# Replacements in an antibody Fv against a PemK/MazF family toxin

The target, a type II toxin-antitoxin system toxin of the PemK/MazF family from Actinomycetota: MNRGDVCWVELPSEKRRPAVVLTRTEAIPVMRKVTVAFLTGTVRDIPTEVRLGPDDGLPKECVASLDNLRAINRALLSEPIAGLSGPRMHEVCKALAIATGCD

The starting antibody Fv, heavy and light variable domains: VH: EVQLVESGGGLVQPGGSLRLSCAASGFTIYDNYMHWVRQAPGKGLEWVAYIYPESGRTSYADSVKGRFTISADTSKNTAYLQMNSLRAEDTAVYYCARTDVSEWKSGDLAMDYWGQGTLVTVSS VL: DIQMTQSPSSLSASVGDRVTITCRASQSIYSYLAWYQQKPGKAPKLLIYSASSLQSGVPSRFSGSRSGTDFTLTISSLQPEDFATYYCQQARFGQPPTFGQGTKVEIK

Here is the predicted structure of the unmutated complex.
């Protein structure tokens, strides 16, 4: 599991959700929880969203929502669905800076 | 129950054209990948094309790019393969298949339902 | 394009045998590999998706596994209805879904 991986999050509810891993790769093996941003099909077209799709290895067009961060127990994350490229993760980082006021 | 029924196969001369149809029932093609996969006599499986009707995204194998066009009519719940400039190596059984990505059901392009196929023969 | 190298091309086995078929991807496909069974004159039938997930209605004697870019289909105890040709398929989104060459499993 690496930073930039997209995984299924196994929720206690009936419906699993995809999320992108934000935690730095070196920390993941030693942490119980990792920070993720959830993906959604609902596009609001705001600067805290990054548009993703099949070219990123995902089933359909969606967005990573950096306003929707969560620390998730690592055991609830599946094997990676996809891995976002460096340029895509740069877009994610820019959106994260906006979402957290760190820009 | 999910069903896919191909039609439109037949005998055609090299350079000719055919249009294949895949009528779907038991699900809506709108939010499904619809594939064409062919199998030449005595040979393995070769993916040809797909369409995702919701976005209109298409993809083609290099062997057919520029000659074949995949399309969908969601009102008829039917996918099509227009095959132009046909060659002898296009002779095959053509299968229609689907990948269901609705509600994040599938994380891959595995094809869970297939039609029975329609034979296309290209010969002089 | 991602190439799938499937082996063996054919094998002979008896009812009750353990059968193993392998596929190698030319580059990383994560766990996005499907396995199909095809009998003569019939359409392929999906057995395994996402490398190791069993399709609904498929007997539990079929299993799939992954090690890096190497993928394995195992039939733990071959039955008479399992004599068929088996194909792997690269199933990663954003790439053409390419097939292996096939493995024919014949009665010994």
């Amino acid at each position: 599991m690496n930073r930039g991986d997209v995984c299924w999050v196994e929720l206690p509810s009936e419906k699993r959700r995809p999320a992108v891993v934000l935690t730095r790769t070196e920390a993941i093996p030693v942490m119980r929880k990792v920070t993720v941003a959830f993906l959604t099909g609902t596009v609001r077209d705001i600067p805290t969203e990054v548009r993703l799709g099949p070219d990123d290895g995902l089933p359909k067009e969606c967005v990573a929502s950096l306003d929707n961060l969560r620390a998730i127990n690592r055991a609830l994350l599946s094997e990676p669905i996809a891995g976002l490229s460096g340029p895509r993760m740069h877009e994610v980082c820019k959106a994260l800076a906006i979402a957290t006021g760190c820009d | 129950e999910v069903q896919l029924v191909e039609s439109g196969g037949g005998l055609v001369q090299p350079g000719g054209s055919l249009r294949l149809s895949c009528a779907a029932s038991g699900f809506t093609i709108y939010d499904n990948y619809m594939h064409w996969v062919r199998q030449a006599p005595g040979k393995g499986l070769e993916w040809v094309a797909y369409i995702y009707p919701e976005s209109g995204r298409t993809s083609y194998a290099d062997s057919v790019k520029g000659r074949f066009t995949i399309s969908a009519d969601t009102s008829k719940n039917t996918a099509y393969l227009q095959m132009n400039s046909l060659r002898a190596e296009d002779t095959a059984v053509y299968y229609c298949a689907r990948t269901d990505v609705s509600e994040w059901k599938s994380g891959d392009l595995a094809m869970d339902y297939w039609g029975q196929g329609t034979l296309v023969t290209v010969s002089s | 394009d991602i190439q799938m190298t499937q082996s063996p091309s054919s094998l002979s086995a008896s009812v009750g045998d353990r059968v193993t078929i392998t596929c190698r991807a030319s580059q990383s496909i994560y766990s996005y590999l499907a396995w199909y069974q095809q009998k003569p004159g019939k359409a392929p039938k999906l057995l395994i998706y996402s490398a190791s997930s069993l399709q609904s209605g498929v007997p539990s004697r079929f299993s799939g596994s992954r090690s890096g870019t190497d993928f394995t289909l195992t039939i733990s105890s071959l039955q008479p209805e399992d004599f068929a040709t088996y194909y792997c398929q690269q199933a990663r989104f954003g790439q053409p879904p390419t097939f292996g060459q096939g493995t024919k499993v014949e009665i010994k």

The site on the target included a short helical stretch at Pro54 and Asp55 and the loop from Gly57 to Lys60. It also took in strand residues Trp8, Pro18 and Cys62, the basic loop residues Lys15 and Arg16, and a segment from Glu79 to Gly83. In the starting design, the heavy chain met the helix, the Pro59 loop and the area around Trp8. The light chain reached Ile81 and Ala82 through CDR-L1, and the helix and Pro59 loop through CDR-L3.

All structures and changes in binding described here were computed, not measured. A script chose the replacements and made each mutant from the best design so far, called the template. Numbering is sequential along each chain rather than by an antibody scheme. Antibody residues are marked heavy or light, and unmarked residues belong to the target.

## Heavy R57W and light S31H

Heavy R57W with light S31H, set against the template: the predicted advantage in binding went to the template. Heavy Arg57, in CDR-H2, had rested against Pro54 and formed a salt bridge with Asp55. Tryptophan kept the proline contact but had no charge to offer the aspartate.

In CDR-L1, light Ser31 had only grazed Glu79, whereas histidine hydrogen-bonded to it. Light Tyr30 also reached Glu79, and heavy Tyr33 settled against Pro59. However, light Tyr32 lost its hold on Ile81, and light Phe93 left Gly57. The missing salt bridge was a plausible cost, though the two replacements were not separated.

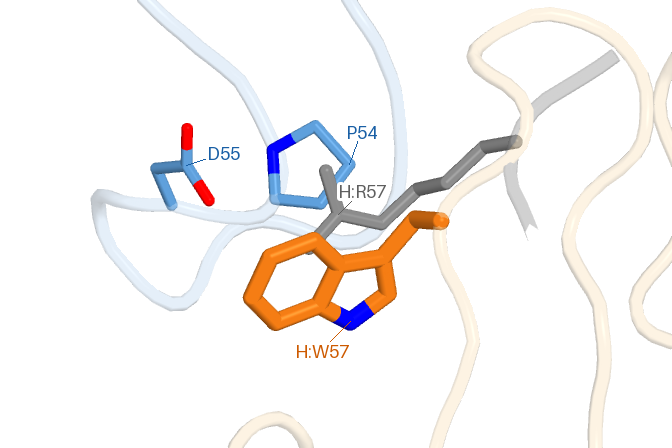
Heavy R57W beside target Pro54 and Asp55, with the old side chain in gray, the new one in orange and the target's residues in blue. Here and below, any dashes link polar atoms that lie close in one sampled model; the text counts only contacts that most of the models share.

## Heavy R57I and heavy E103Y

The mutant carrying heavy R57I and heavy E103Y looked like a large step backward in predicted binding. It could not be placed on the target reliably, so its contacts were unknown. Isoleucine could not have kept the salt bridge to Asp55, and tyrosine removed a CDR-H3 negative charge that had lain at the edge of Lys15 and Lys60. Either loss of charge complementarity might have contributed.

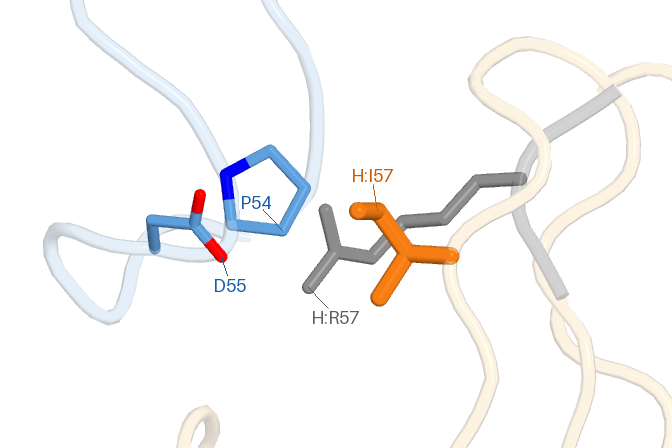
Heavy R57I with target Pro54 and Asp55.

## Heavy Y33F

When heavy Y33F was introduced into the template, predicted binding declined sharply. Heavy Tyr33, in CDR-H1, had hydrogen-bonded to the backbone of Pro59, and the mutant gave no dependable model of the complex. Phenylalanine differs from tyrosine only in lacking the hydroxyl, which suggested that this bond helped to fix the antibody against the loop.

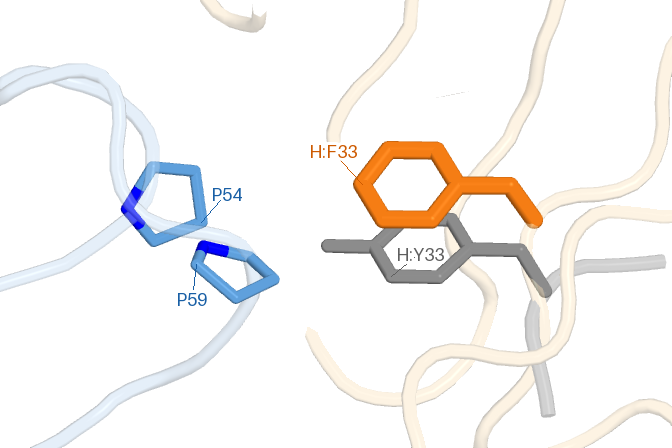
Heavy Y33F with target Pro54 and Pro59.

## Heavy K105D

Given heavy K105D, the mutant was expected to surpass the template in binding the target. Heavy Lys105, in CDR-H3, had made a backbone hydrogen bond to Arg16. Aspartate gave this up and lay against Trp8 and Pro18 instead.

Its neighbors shifted too. Heavy Val101 gained contact and a backbone hydrogen bond with Lys60, while heavy Tyr52 lost touch with that lysine. Heavy Trp104 reached Leu39 but let go of Trp8 and Arg16. A lysine was probably a poor match for a surface already bearing Lys15 and Arg16, so removing its positive charge may have helped. This mutant became the template.

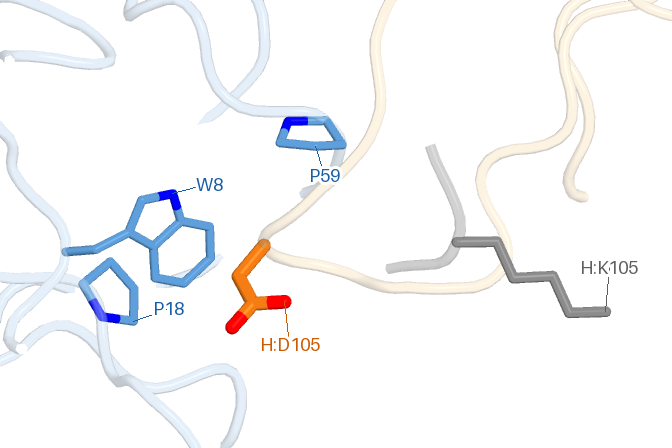
Heavy K105D with target Trp8, Pro18 and Pro59, the old binder laid onto the new pose.

## Light S31I and light Y32L

The mutant with light S31I and light Y32L was predicted to bind more strongly than the template. Light Ser31 had made no lasting contact, whereas isoleucine fitted against Glu79 and Ile81. At light position 32, leucine kept the tyrosine's nonpolar contact with Ile81 but lost the hydrogen bond to its backbone.

Light Arg66, a framework residue, gained a salt bridge with Glu79. Heavy Tyr52 returned to Lys60 and heavy Asp105 moved from Pro18 to Lys15, while heavy Val101 drew back from Lys60 and heavy Trp104 from Gly41. Two aliphatic side chains around Ile81 plausibly made a better hydrophobic fit, although neither was tested alone. Both were carried forward.

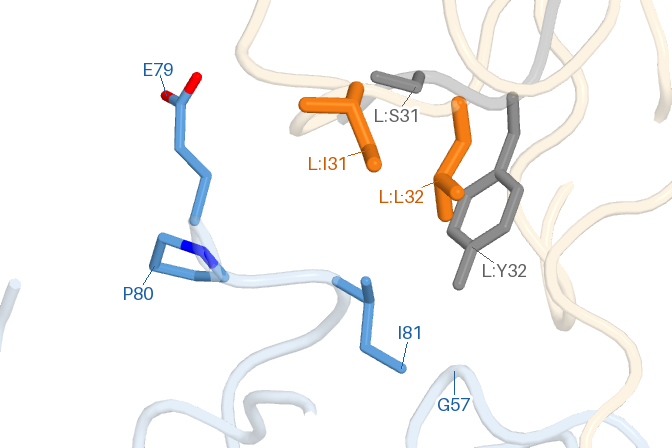
Light Y32L and light S31I with target Gly57, Glu79, Pro80 and Ile81.

## Light I29V

Light I29V against the template came out as a tie in predicted binding. Neither isoleucine nor valine at this CDR-L1 position made a stable contact with the target, so removing one carbon apparently changed little. The template kept light Ile29.

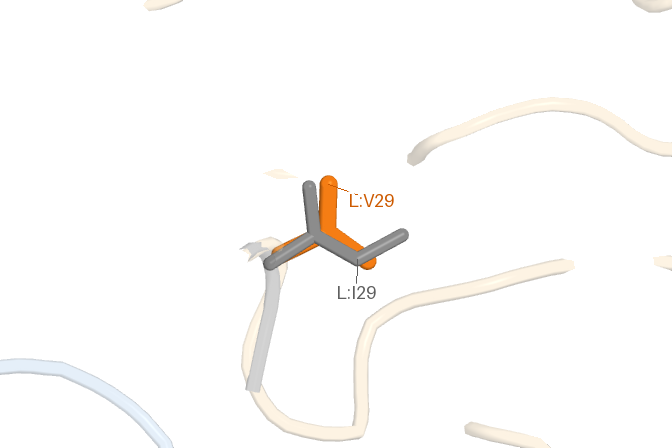
Light I29V, with no target residue close enough to be drawn.

## Heavy S106Y and light Y30E

Together, heavy S106Y and light Y30E looked like a major setback for predicted binding. No trustworthy bound arrangement emerged. In the template, light Tyr30 had stretched along Pro80, Ile81 and Ala82 and hydrogen-bonded to the backbone of Gly83. Glutamate would have replaced that ring with a negative charge not far from Glu79. Heavy Ser106, in CDR-H3, had only brushed Trp8 and Pro59, and tyrosine may have been too bulky there. The loss could not be assigned to either replacement.

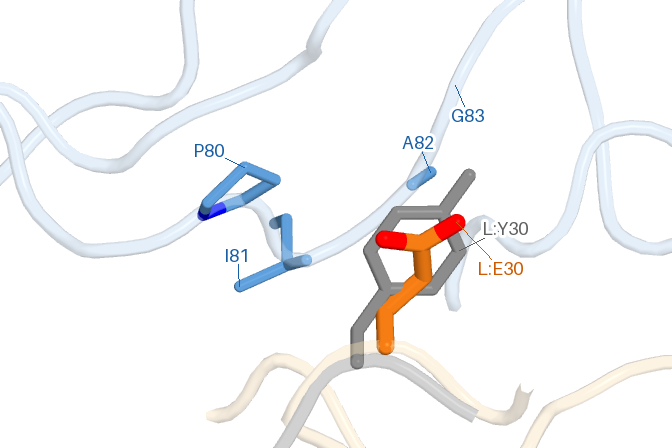
Light Y30E with target Pro80, Ile81, Ala82 and Gly83.

## Heavy Y52F and heavy D105H

When heavy Y52F and heavy D105H were introduced, predicted binding improved. At heavy position 52 in CDR-H2, phenylalanine lay against Lys60 as tyrosine had, so the hydroxyl seemed unnecessary for that contact. Heavy Asp105 had touched Trp8 and formed a salt bridge with Lys15. Histidine exchanged these for a backbone hydrogen bond to Arg16, and heavy Val101 lost its backbone bond to Lys60.

The contacts did not readily explain the gain, especially since the original lysine had made the same bond to Arg16. One possibility was that a largely neutral histidine allowed that bond without the lysine's repulsion, but the phenylalanine could equally have been responsible. The double mutant became the template.

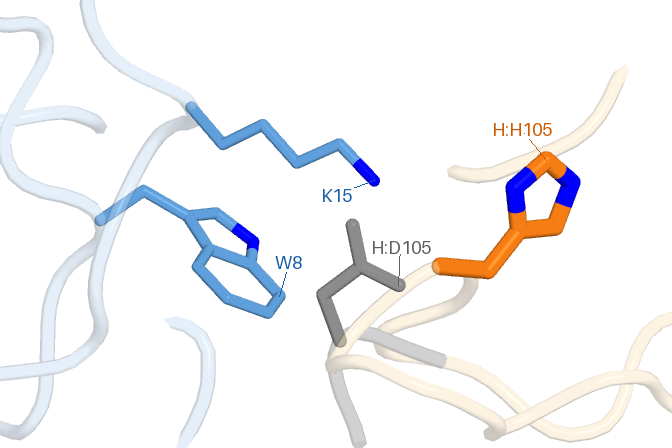
Heavy D105H with target Trp8 and Lys15.

## Heavy R57T

With heavy R57T, the mutant was expected to fall short of the template in binding. The short, neutral threonine kept neither the contact with Pro54 nor the salt bridge with Asp55. Because this replacement came alone, it showed directly that the prediction depended on heavy Arg57, probably for both its reach and its charge.

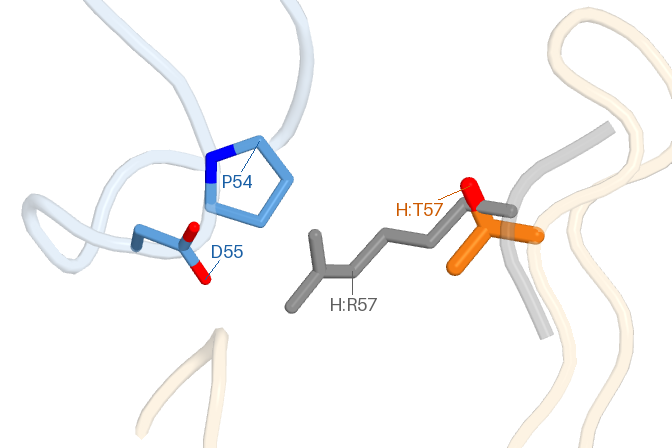
Heavy R57T with target Pro54 and Asp55.

## Heavy E54D

The heavy E54D mutant was predicted to bind on par with the template. Heavy Glu54, in CDR-H2, had only skimmed Lys60, and the shorter aspartate kept the charge without any persistent contact. So marginal an interaction apparently counted for little, and the replacement was not kept.

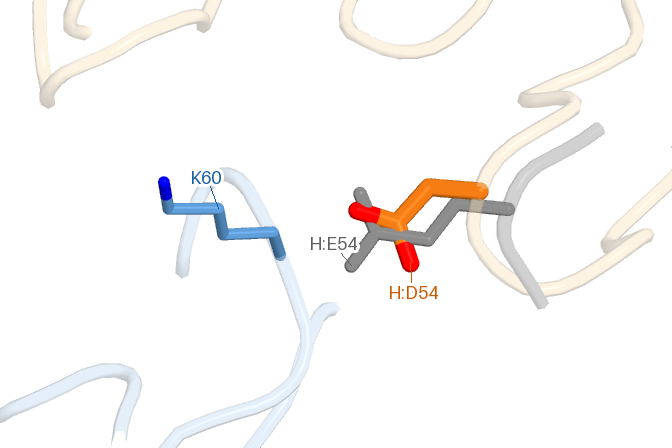
Heavy E54D with target Lys60.

## Heavy Y33F, revisited

Heavy Y33F against the current template: the predicted advantage went to the template by a wide margin. This time the complex could be modelled. Phenylalanine made only glancing contact with Pro59, and the hydrogen bond to its backbone was gone. The same result in two backgrounds strengthened the inference that the hydroxyl was an anchor. Losing a tyrosine hydroxyl had been compatible with a gain at heavy position 52, where it had no such bond to lose.

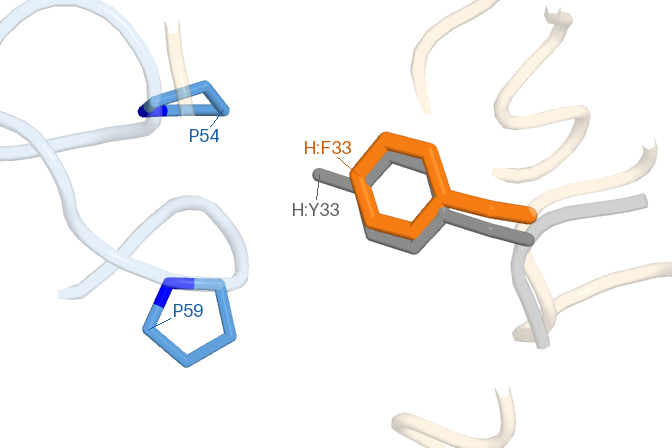
Heavy Y33F with target Pro54 and Pro59.

## Heavy S106D and light Y30W

The pairing of heavy S106D and light Y30W looked like a long step backward in modelled binding. Heavy Ser106 had sat at the fringe of Trp8, Arg16 and Pro59, and aspartate formed a salt bridge with Arg16. Light Trp30 covered Pro80 through Gly83 but lacked the tyrosine's hydrogen bond to the Gly83 backbone.

Heavy His105 also lost its bond to Arg16, and light Leu32 came away from Ile81. Each new side chain may have disturbed a neighbor, and the added salt bridge did not compensate. Heavy position 106 and light position 30 had again changed together, leaving their separate effects unknown.

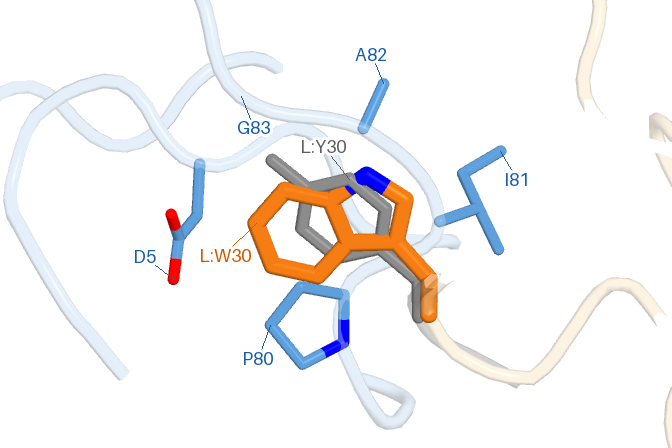
Light Y30W with target Asp5, Pro80, Ile81, Ala82 and Gly83.

## Light P96K

When light P96K was introduced, predicted binding held steady. Neither proline nor lysine at this CDR-L3 position engaged the target consistently, so the added charge seemed to have no partner there. The template was left as it was.

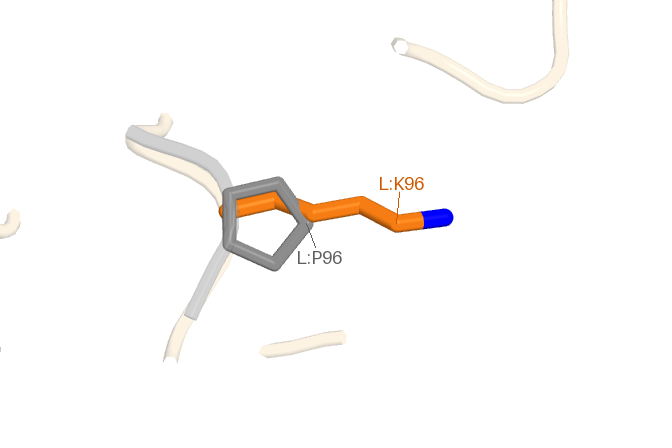
Light P96K, with no target residue close enough to be drawn.

## Heavy R57H and light G94V

Given heavy R57H and light G94V, the mutant was expected to bind far less well than the template. Histidine still touched Pro54 but lost the salt bridge to Asp55. Light Gly94, in CDR-L3, had formed a backbone-to-backbone hydrogen bond with Pro54, whereas valine leaned against Asp55 without that bond. Glycine permits close approaches and backbone angles that a branched residue resists. Both chains had thus lost a polar link to the same helix, which may explain the size of the drop.

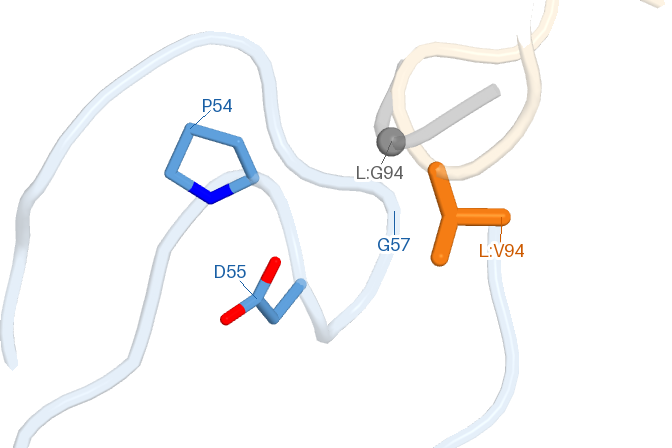
Light G94V with target Pro54, Asp55 and Gly57.

## Heavy V101M

The heavy V101M mutant was predicted to bind more weakly than the template. Heavy Val101, in CDR-H3, had sat against Pro59, and methionine extended that contact to Lys60. However, heavy Glu103 lost the salt bridge it made with Lys15 in this template. The longer side chain may have nudged the loop out of position, costing more than the added contact was worth.

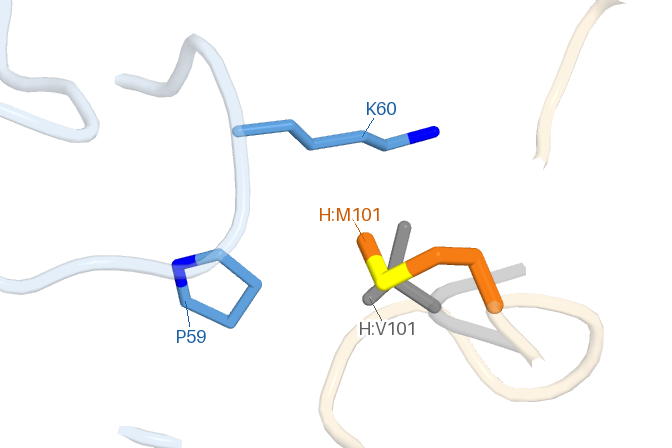
Heavy V101M with target Pro59 and Lys60.

## The resulting design

The best design overall was the one obtained with heavy Y52F and heavy D105H: VH: EVQLVESGGGLVQPGGSLRLSCAASGFTIYDNYMHWVRQAPGKGLEWVAYIFPESGRTSYADSVKGRFTISADTSKNTAYLQMNSLRAEDTAVYYCARTDVSEWHSGDLAMDYWGQGTLVTVSS VL: DIQMTQSPSSLSASVGDRVTITCRASQSIYILLAWYQQKPGKAPKLLIYSASSLQSGVPSRFSGSRSGTDFTLTISSLQPEDFATYYCQQARFGQPPTFGQGTKVEIK

Relative to the start, it carried heavy Y52F, heavy K105H, light S31I and light Y32L. It was predicted to bind far better than the starting antibody, and its interface was modelled with confidence.

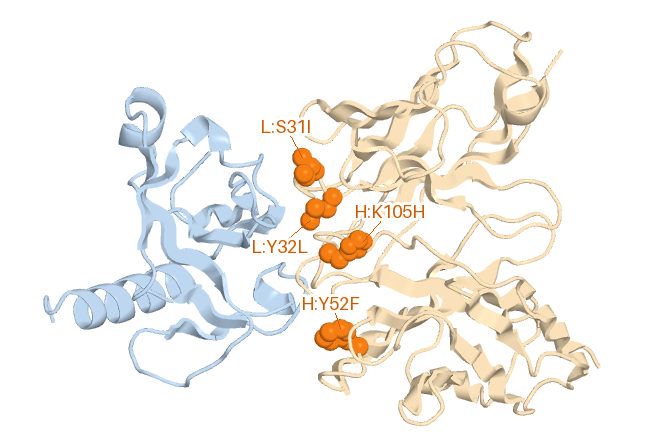
The whole final complex, with the target in pale blue, the binder in pale orange and the side chains that differ from the start as orange spheres.

## What the predictions favored at this site

Around Pro59, the predictions favored a hydrogen-bonding tyrosine at heavy position 33, a compact valine at heavy 101 and an aromatic ring at heavy 52 against Lys60. Heavy Trp104 covered Trp8, Pro18, Pro59 and Cys62, and light Phe93 covered Gly57 to Pro59, though neither was varied. At the helix, the favored arrangement paired a long, positive heavy Arg57 with Asp55 and left light Gly94 to bond with the Pro54 backbone.

Near Lys15 and Arg16, the best design had an acidic heavy Glu103, a histidine at heavy 105 and a small heavy Ser106. Along Glu79 to Gly83, it had light Tyr30 for both ring contact and a backbone hydrogen bond, aliphatic residues at light 31 and 32 around Ile81, and light Arg66 opposite Glu79.

The predictions argued most clearly against removing the heavy Tyr33 hydroxyl, replacing heavy Arg57, lengthening heavy Val101 or keeping lysine at heavy 105. Replacements at light 30, light 94, heavy 103 and heavy 106 also fared badly, but were seen only in pairs. Changes at positions with little or no target contact, namely light 29, light 96 and heavy 54, offered no predicted gain.